Design review of an antibody Fv against arsenate reductase

The target was arsenate reductase from Neisseriales, possibly a single domain of it: MRVQYYHNPACSKSRQGLATLQARGIEVELVSYLQQPPSVEELDRLLQRLGMDDPRQLMRQQEAEFKELGLAEASLSRAHLLAAMVAHPRLIERPIVVCGEQALVARPSERLAPWLDALFGASAA

The starting design was an antibody Fv: VH: EVQLVESGGGLVQPGGSLRLSCAASGYTLSKYEMNWVRQAPGKGLEWVGMIFALVNSTRYNQKFKDRFTISVDKSKNTLYLQMNSLRAEDTAVYYCARDDDDDYDDDLKYWGQGTLVTVSS VL: DIQMTQSPSSLSASVGDRVTITCRASKTIDIYLAWYQQKPGKAPKLLIYSSDRLASGVPSRFSGSGSGTDFTLTISSLQPEDFATYYCQQLGYEQFTFGQGTKVEIK

Modelled complex:
């Protein structure tokens, strides 16, 4: 089975998740989301797979852009929040693993192995 | 809290071998990327390599390929650097270092005090 | 392999001076650059991550800027404790390359 992986090479959790996938022999399609941000439509589907109703749940809220763009304002529409993530992809939390209709934010990195076990069965050794 | 203590440095002849240790406390070492960084006297920092021991993933500075090996003993919560075929230019202070556990673009936040390796006849 | 070149190699400055140090990558590293401060006999200390984000507990007189290949560390008003050597490090590729360092000395 193949997974998509939203990867930031400067992020240790992103590197750790990638190493975990590779150690299991899982085929990985890297998504370089900082260079080629996902579309609003792709982000919307991603939030659905993640079970996140509020796009802010997928945002790095410590990023300066979160405050500077006023993204905490409750009256902002879903479309506005998604567009902000496309325009400012540093806002997107990482890493994200996508397999079919399921997705995971692999933070902390320890979440990934049990999630993969549920999807593909426990590692045979 | 988080503490890293290097040991095992000393004087070694060219062509010799030495194993450095980095004892970690305050966290489980295998859950983080652990790095070795060295600094020759009067020179800058040089990244040696790293290990993510949970899945036995390693990366090395190509310069040290085939001479240096990074490993972990999980039961002792200890990182190792095995250095073989040592040369005079390997004389340096060797640091172990770890990323920040809170993960907002993790860079090397925790460093040990270093251990000196001198390669000399 | 990515090479990181710092300028200048050293500089002399007085307390209160504005100090600017540059770091150039041999190819684009986007924003994946960190700055470290190191004092003699001590381990390095993280100052700036992701090009322009201040690490916890670092004074606001430190700031970073840049993306792609050209990056700058600025100390707006140099203090006595800022006399040290400064290093950039790229994290955009598998090999986490340091610059050669910039020594900031008291005039």
């Amino acid at each position: 089975m193949r997974v998509q992986y939203y990867h930031n090479p400067a992020c240790s959790k992103s590197r750790q998740g990638l190493a975990t996938l590779q150690a299991r022999g899982i085929e990985v399609e890297l998504v370089s989301y900082l260079q080629q941000p996902p579309s609003v439509e792709e982000l919307d589907r991603l939030l659905q797979r993640l079970g996140m109703d509020d796009p802010r749940q997928l945002m790095r809220q410590q990023e300066a852009e979160f405050k500077e763009l006023g993204l905490a304002e409750a009256s902002l529409s879903r479309a506005h929040l998604l567009a902000a993530m496309v325009a400012h992809p540093r806002l997107i939390e990482r890493p994200i693993v996508v397999c079919g209709e399921q997705a995971l934010v692999a933070r902390p990195s320890e979440r990934l192995a049990p999630w993969l076990d549920a999807l593909f069965g426990a590692s045979a050794a | 809290e988080v503490q890293l203590v290097e040991s095992g440095g000393g004087l070694v002849q060219p062509g010799g071998s030495l194993r450095l240790s980095c004892a970690a406390s305050g966290y489980t070492l295998s859950k983080y990327e652990m790095n070795w960084v060295r600094q020759a006297p009067g020179k800058g920092l040089e990244w040696v390599g790293m290990i993510f021991a949970l899945v036995n993933s390693t990366r090395y500075n190509q310069k040290f390929k085939d001479r240096f090996t990074i490993s972990v003993d999980k039961s002792k919560n200890t990182l190792y650097l095995q250095m073989n075929s040592l040369r005079a230019e390997d004389t340096a202070v060797y640091y172990c270092a770890r990323d920040d556990d809170d993960d907002y673009d993790d860079d090397l936040k925790y460093w040990g005090q270093g251990t000196l390796v001198t390669v000399s006849s | 392999d990515i090479q990181m070149t710092q300028s200048p190699s050293s500089l002399s400055a007085s307390v209160g001076d504005r100090v600017t140090i540059t770091c150039r990558a041999s190819k684009t590293i986007d924003i994946y650059l960190a700055w470290y401060q190191q004092k003699p006999g001590k381990a390095p200390k993280l100052l700036i991550y992701s090009s322009d984000r201040l690490a916890s507990g670092v004074p606001s007189r430190f700031s970073g800027s840049g993306s792609g290949t050209d990056f700058t560390l600025t100390i707006s008003s140099l203090q006595p404790e800022d006399f040290a050597t400064y290093y950039c490090q790229q994290l955009g590729y598998e090999q986490f390359t340091f610059g050669q360092g910039t020594k900031v000395e008291i005039k």

The site combined helical residues, including Ser12, Lys13, Arg15, Gln16, Ala19, Thr20, Ala23, Arg90 and Glu110, with loop residues around Ala10, Gln62, Arg94 and Arg107. At the start, VH CDR-H1 and CDR-H2 lay along the helix bearing Gln16, acidic CDR-H3 faced lysine and arginine side chains, and VL covered Ala10 and Arg90. Binder residues are marked VH or VL, unmarked residues belong to the target, and numbering is sequential along each chain rather than by an antibody scheme.

All structures and binding effects here were predicted by computation, not measured in a laboratory. Each variant was built on, and compared with, the incumbent, the best design up to that point.

1. Following VL Y32F, predicted binding to the target was essentially unaltered. In CDR-L1, VL Tyr32 had rested against Asn8, Pro9, Ala10 and Leu34, and phenylalanine kept these contacts except for Asn8. The ring, rather than its hydroxyl, appeared to do most of the work in this design. The swap was not kept.

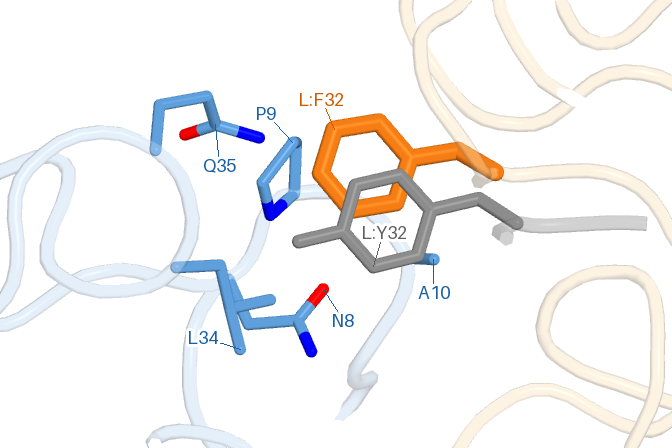
VL Y32F beside Asn8, Pro9, Ala10 and Leu34, with the old side chain in gray, the new one in orange and target residues in blue. Here and below, any dashes link polar atoms that lie close in one sampled model; a bond that most other predictions lack is treated as absent in the text.

2. VL F96L weakened predicted binding. VL Phe96, in CDR-L3, had lain against Arg15, whereas leucine made no lasting contact with the target. An aromatic face suits arginine's flat, charged end, and the smaller aliphatic side chain probably could not replace it. Phenylalanine stayed.

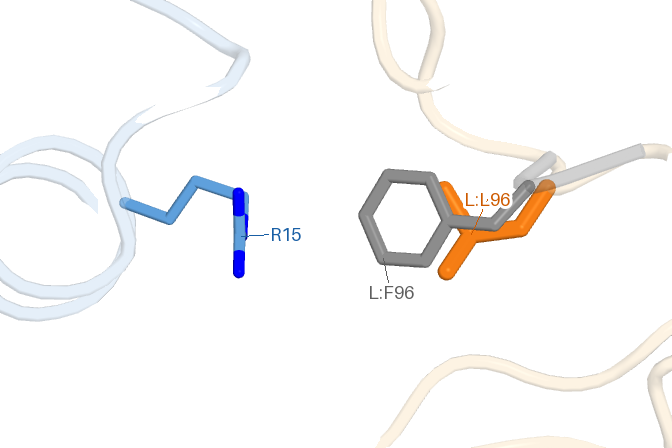
VL F96L shown with the target's Arg15.

3. The modelled grip of the VH E33Y/VL D52S variant neither tightened nor loosened appreciably. Tyrosine in CDR-H1 still touched Arg15 and Gln16 but gave up the glutamate's salt bridge to Arg15 and its contact with Ser12. Serine in CDR-L2 lost the aspartate's salt bridge to Arg90. Either these charge pairs were worth little, or the ring and a new backbone hydrogen bond between VH Asp106 and Ala10 made up for them. The incumbent stood.

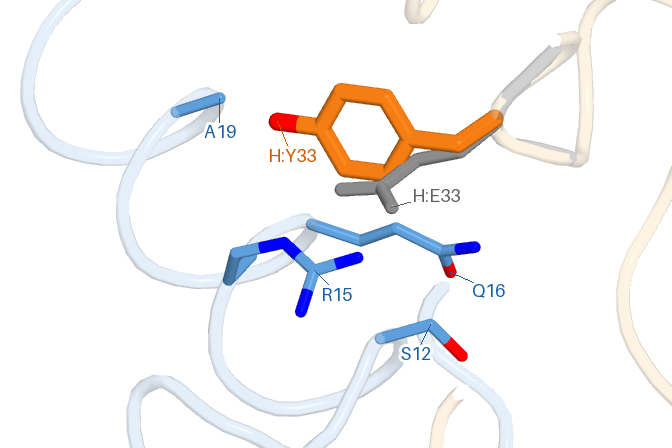
VH E33Y with Ser12, Arg15, Gln16 and Ala19.

4. Following VH F52R/V55W, binding was predicted to be reduced. Both swaps lay in CDR-H2. Arginine preserved the phenylalanine's contact with Gln16 but brought a positive charge close to Arg15. Tryptophan hydrogen-bonded to Thr20 and reached Gln16 and Ser109, while abandoning Ala19 and Ala23, which valine had covered. Charge repulsion and a poorer fit on the helix were both plausible causes, and neither swap was kept.

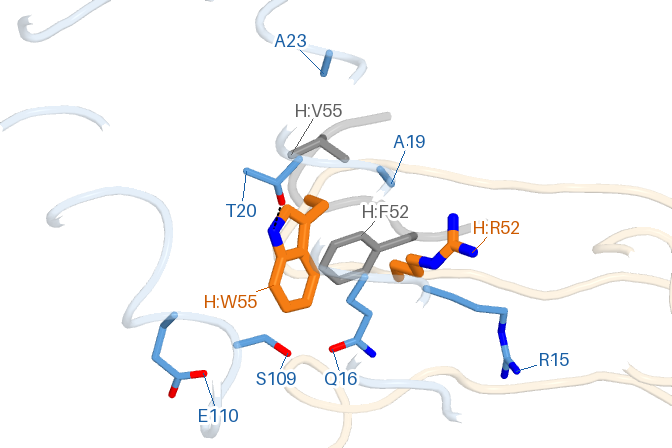
VH F52R/V55W with Arg15, Gln16, Ala19, Thr20, Ala23 and Ser109.

5. VH F52L/D105E weakened binding in the model. Leucine still met Gln16, and glutamate in CDR-H3 retained the salt bridges to Arg60 and Arg94 while escaping the aspartate's unfavorable closeness to Glu63. The contacts therefore did not explain the decline, though leucine may have offered Gln16 a poorer surface than a ring did. The variant was dropped.

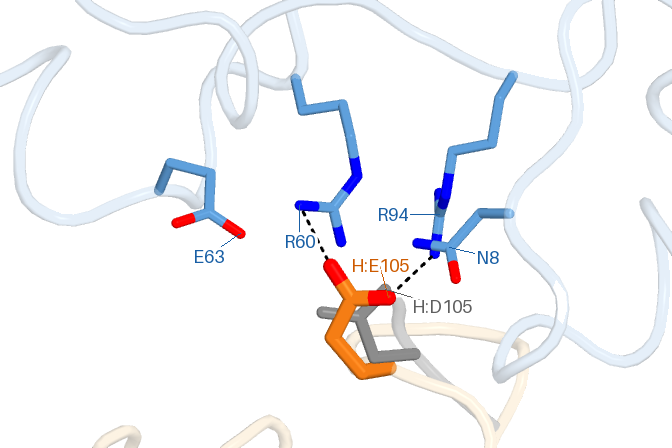
VH D105E with Asn8, Arg60, Glu63 and Arg94.

6. The predicted grip of the VL L91Y variant tightened. Old and new side chains alike sat against Ala10 from CDR-L3, but their neighbors shifted. VL Asp30 exchanged a hydrogen bond to Gln35 for a salt bridge to Arg90, VL Tyr32 gained a hydrogen bond to Asn8 while leaving Pro9, and VH Asp99 no longer pressed against Ser12. The ring may have filled the space beside Ala10 better and reseated CDR-L1. This variant became the incumbent.

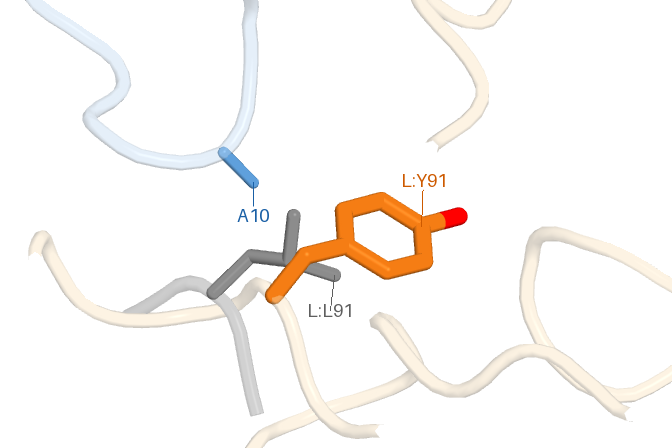
VL L91Y next to Ala10.

7. Following VH V55Y/D103N, computed binding was sharply reduced. Tyrosine hydrogen-bonded to Thr20 and still touched Ala23, but lost Ala19. In CDR-H3, asparagine gave up the aspartate's contact with Gln62, and neighboring VH Tyr104 also stopped resting against that residue. A bulky ring on the helix or a disturbed CDR-H3 could have been responsible, and the new hydrogen bond did not compensate. Both swaps were discarded.

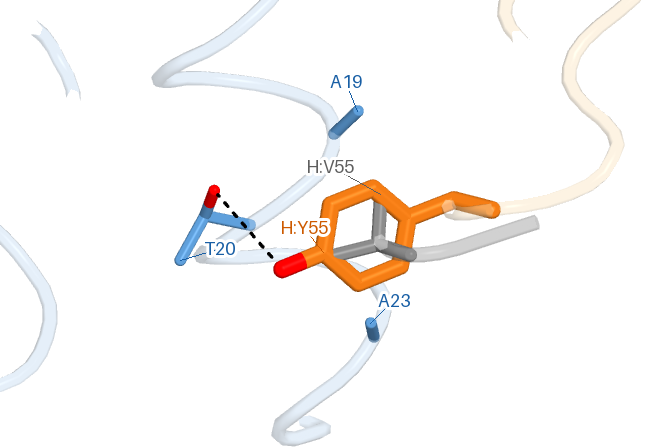
VH V55Y with Ala19, Thr20 and Ala23.

8. VL Y91V was predicted to weaken binding. Valine still reached Ala10, but the salt bridge between VL Asp30 and Arg90 disappeared. VL Arg53 paired with Glu65 while coming close to the like-charged Arg90, and VL Tyr32 picked up Leu34. This partial return to the starting arrangement supported the idea that VL Tyr91 helped to position the surrounding loops. Tyrosine was retained.

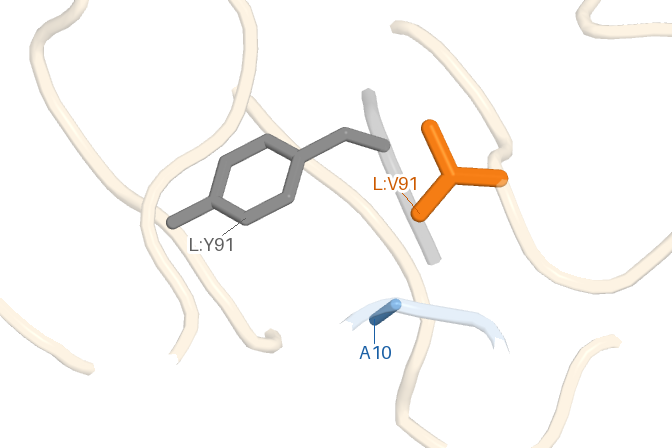
VL Y91V next to Ala10.

9. The computed grip of the VH Y32G/D103S/D105N variant stayed about the same. Glycine in CDR-H1, like the tyrosine before it, only grazed Gln16. Serine left Gln62 and merely brushed Arg107, while asparagine lost the salt bridge to Arg94. Meanwhile VH Lys31 gained a backbone hydrogen bond to Gln16, and VH Phe52 spread onto Arg15 and Ala19. Gains along the helix may have offset losses in CDR-H3, or the two aspartates may have contributed little. The incumbent remained.

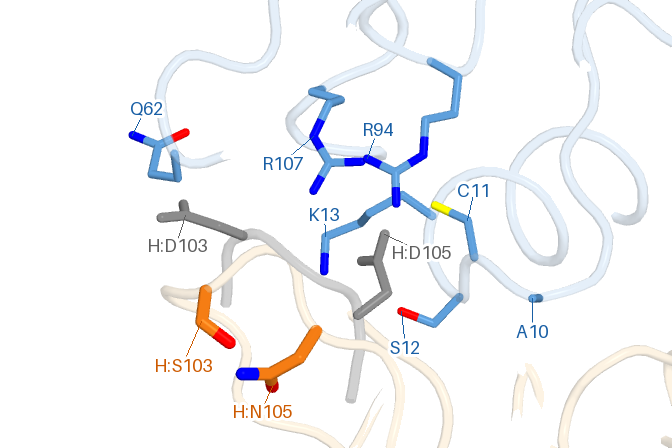
VH D103S/D105N with nearby target residues, including Lys13, Gln62, Arg94 and Arg107.

10. Following VL Y91W, modelled binding was reduced. Tryptophan touched Ala10 just as tyrosine had, so the contacts gave no explanation. With leucine and valine also inferior, the position seemed to need a particular size and shape, or the tyrosine hydroxyl, rather than bulk alone. Tyrosine again stayed.

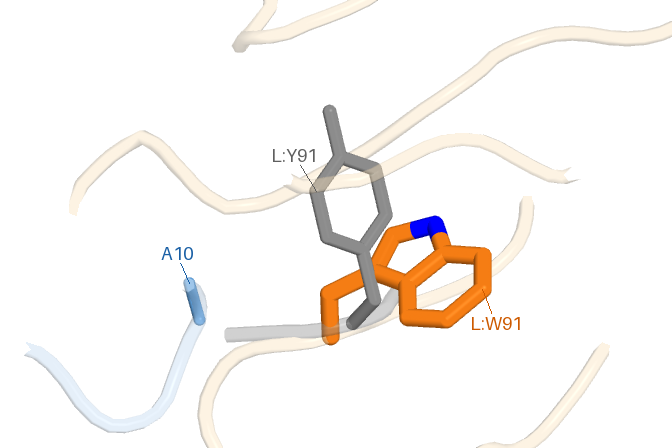
VL Y91W next to Ala10.

11. VH V55F/Y104L with VL R53L greatly weakened predicted binding. Phenylalanine covered Ala19, Thr20 and Ala23 as valine had. However, VH Tyr104 and VL Arg53 had each hydrogen-bonded to the backbone of Gln62, and neither leucine side chain could do so. VH Leu104 only skimmed that region, and VL Leu53 lost steady contact. The salt bridge from VH Lys31 to Glu110 and the hydrogen bond from VH Asp99 to Ser12 also vanished. Releasing the Gln62 loop was a likely cause, although no swap was tested alone, and none was kept.

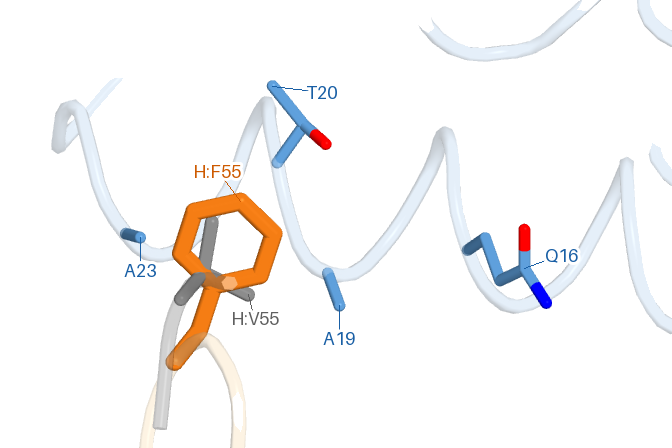
VH V55F with Gln16, Ala19, Thr20 and Ala23.

12. The grip of the VH F52Y/L54E variant was predicted to tighten. Tyrosine lay against Gln16 as phenylalanine had, and VH position 54 made no persistent contact as either leucine or glutamate. VH Lys31 even lost its salt bridge to Glu110, so the contacts did not account for the gain. A more polar CDR-H2 may have suited this partly polar surface. Both swaps passed into the new incumbent.

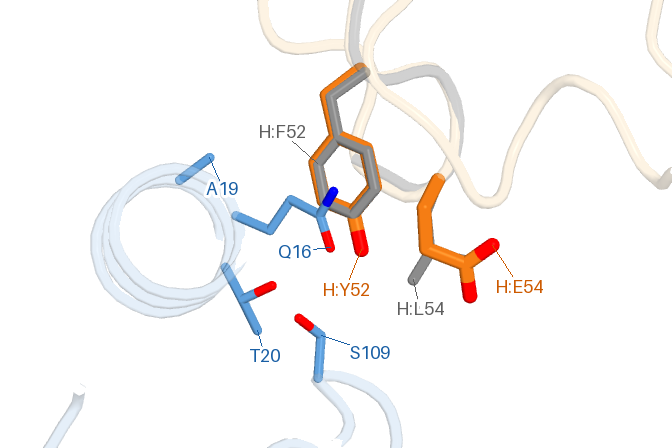
VH F52Y/L54E with Gln16, Ala19, Thr20 and Ser109.

13. Following VH N56D/VL S51A, predicted binding was largely unaltered. Neither position, in CDR-H2 and CDR-L2 respectively, engaged the target before or after, which probably explained the tolerance. VL Arg53 formed a hydrogen bond to the Gln62 backbone without evident benefit. The swaps were not carried forward.

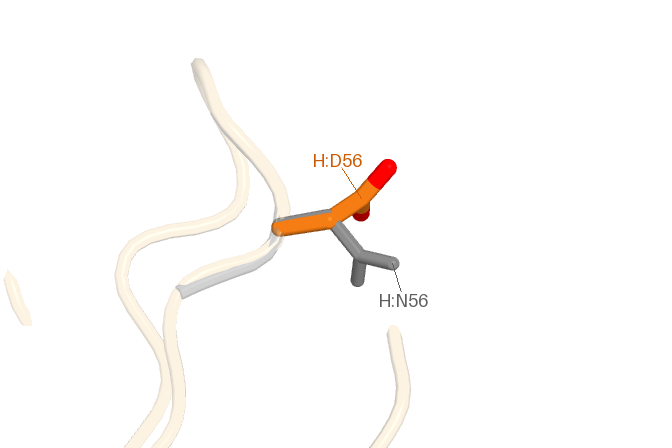
VH N56D, with no target residue near enough to be drawn.

14. VH Y52A/D101T weakened modelled binding severely. Alanine scarcely reached Gln16, and threonine in CDR-H3 lost the aspartate's salt bridge to Lys13. VH Glu33 shifted from resting on Arg15 to Ser12, and VH Val55 came off Ala23. Removing the ring may have unsettled the fit along the whole helix, though the lost charge could also have mattered. The incumbent was kept.

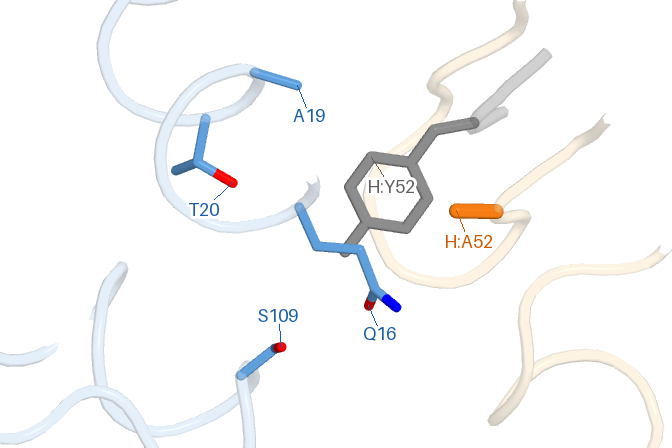
VH Y52A with Gln16, Ala19, Thr20 and Ser109.

15. The modelled grip of the VH D100G/L108F/VL E94I variant tightened. Neither CDR-H3 position held the target before or after, but isoleucine in CDR-L3 settled against Arg15, where glutamate had made no steady contact. VH Lys31 recovered its salt bridge to Glu110 and VH Glu33 gained contact with Ser12 and Gln16, while VH Asp101 let go of Lys13. Nonpolar cover for the long Arg15 side chain may have helped, as may a reshaped CDR-H3, but the credit could not be divided. All three swaps joined the incumbent.

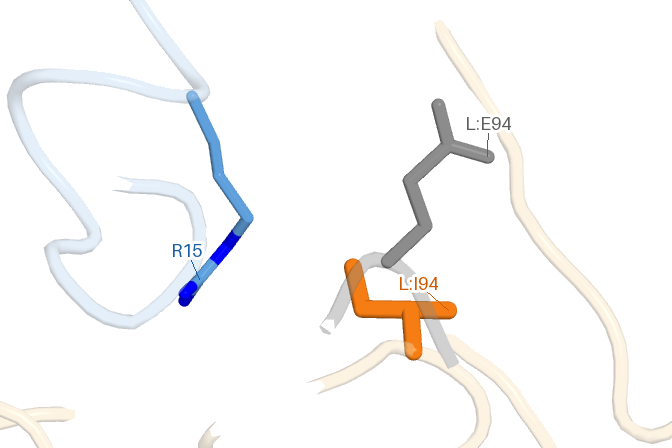
VL E94I beside Arg15.

16. Following VH D103E/D106Q with VL Y32M, predicted binding fell steeply. VH Asp103 had paired with Arg107 despite lying near Glu93, and the longer glutamate lost that salt bridge, only brushing Gln62. Glutamine lost the salt bridge from VH Asp106 to Arg94. Methionine stayed on Ala10 but lacked the tyrosine's hydrogen bond to Asn8. Since serine had earlier been tolerated at VH 103, the combined loss of polar anchors was a likelier cause than that position alone. The variant was set aside.

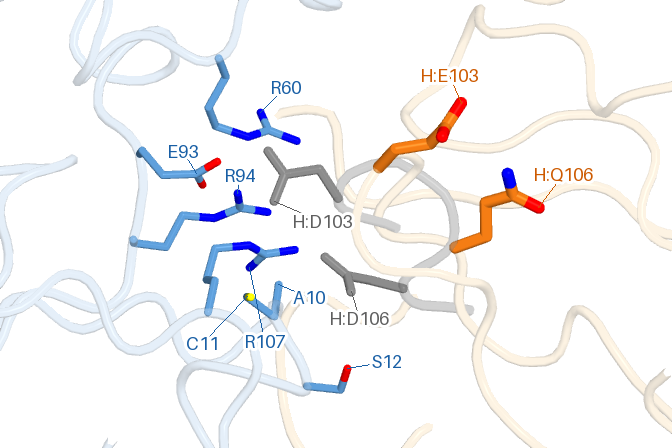
VH D103E/D106Q with nearby target residues, including Arg60, Glu93, Arg94 and Arg107.

17. VH E33W/V55W greatly weakened computed binding. VH Trp33 touched only Arg15, losing the glutamate's salt bridge to it, the backbone hydrogen bond to Gln16 and the contact with Ser12. VH Trp55 kept the valine's contacts and added a hydrogen bond to Thr20. Tyrosine had been tolerated at VH 33 in an earlier design, so crowding by two large rings along one helix may have mattered as much as the missing charge. Neither swap was kept.

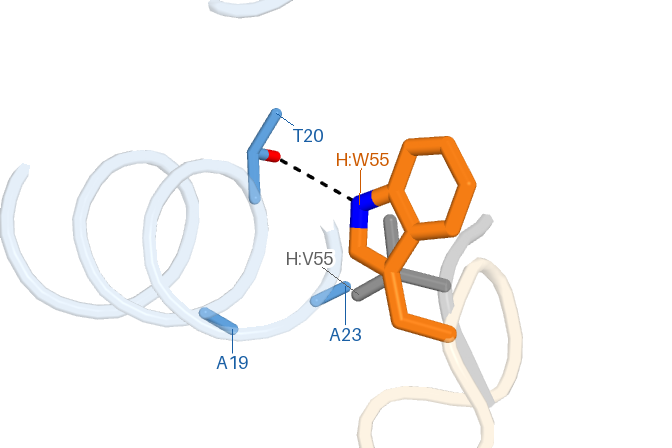
VH V55W with Ala19, Thr20 and Ala23.

The best design overall was variant 15, which carried VH F52Y/L54E/D100G/L108F and VL L91Y/E94I. It was predicted to bind far better than the start, with a confidently modelled interface.

Its sequence was: VH: EVQLVESGGGLVQPGGSLRLSCAASGYTLSKYEMNWVRQAPGKGLEWVGMIYAEVNSTRYNQKFKDRFTISVDKSKNTLYLQMNSLRAEDTAVYYCARDGDDDYDDDFKYWGQGTLVTVSS VL: DIQMTQSPSSLSASVGDRVTITCRASKTIDIYLAWYQQKPGKAPKLLIYSSDRLASGVPSRFSGSGSGTDFTLTISSLQPEDFATYYCQQYGYIQFTFGQGTKVEIK

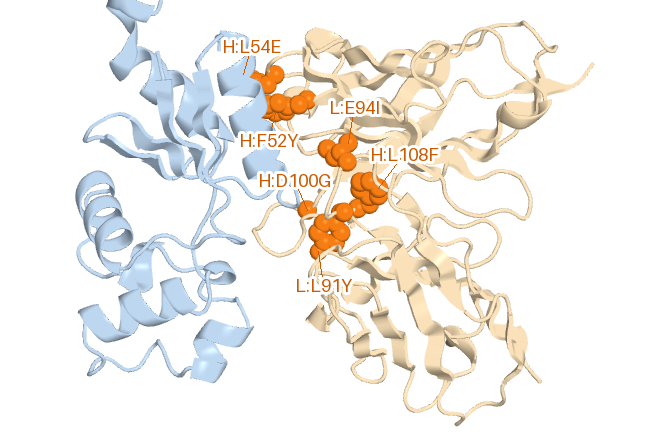
The whole final complex, with the target in pale blue, the binder in pale orange and side chains that differ from the start as orange spheres.

The predictions favored tyrosine at VL 91 against Ala10, the clearest preference because leucine, valine and tryptophan were each compared with it in isolation. They also favored phenylalanine over leucine at VL 96, which started out against Arg15. Less directly, they supported an aromatic ring at VL 32 near Asn8 and Ala10, tyrosine at VH 52 against Gln16, compact valine at VH 55 over Ala19, Thr20 and Ala23, and isoleucine at VL 94 on Arg15.

Around this core, the best model used VH Tyr104 and VL Arg53 as hydrogen-bond donors to the Gln62 backbone, and VH Lys31 as a partner for Glu110. Acidic side chains met the target's arginines: VH Glu33 and VH Asp99 at Arg15, VH Asp103 at Arg107, VH Asp106 at Arg94 and VL Asp30 at Arg90. Some salt bridges could be given up with little predicted change, so fit seemed to count for more than added charge.

The predictions argued against large rings at VH 55, which lost in every variant that carried them, though always alongside other swaps. With the same caveat, they disfavored arginine, leucine or alanine at VH 52, tryptophan at VH 33, and removing the hydrogen bonds to Gln62 together.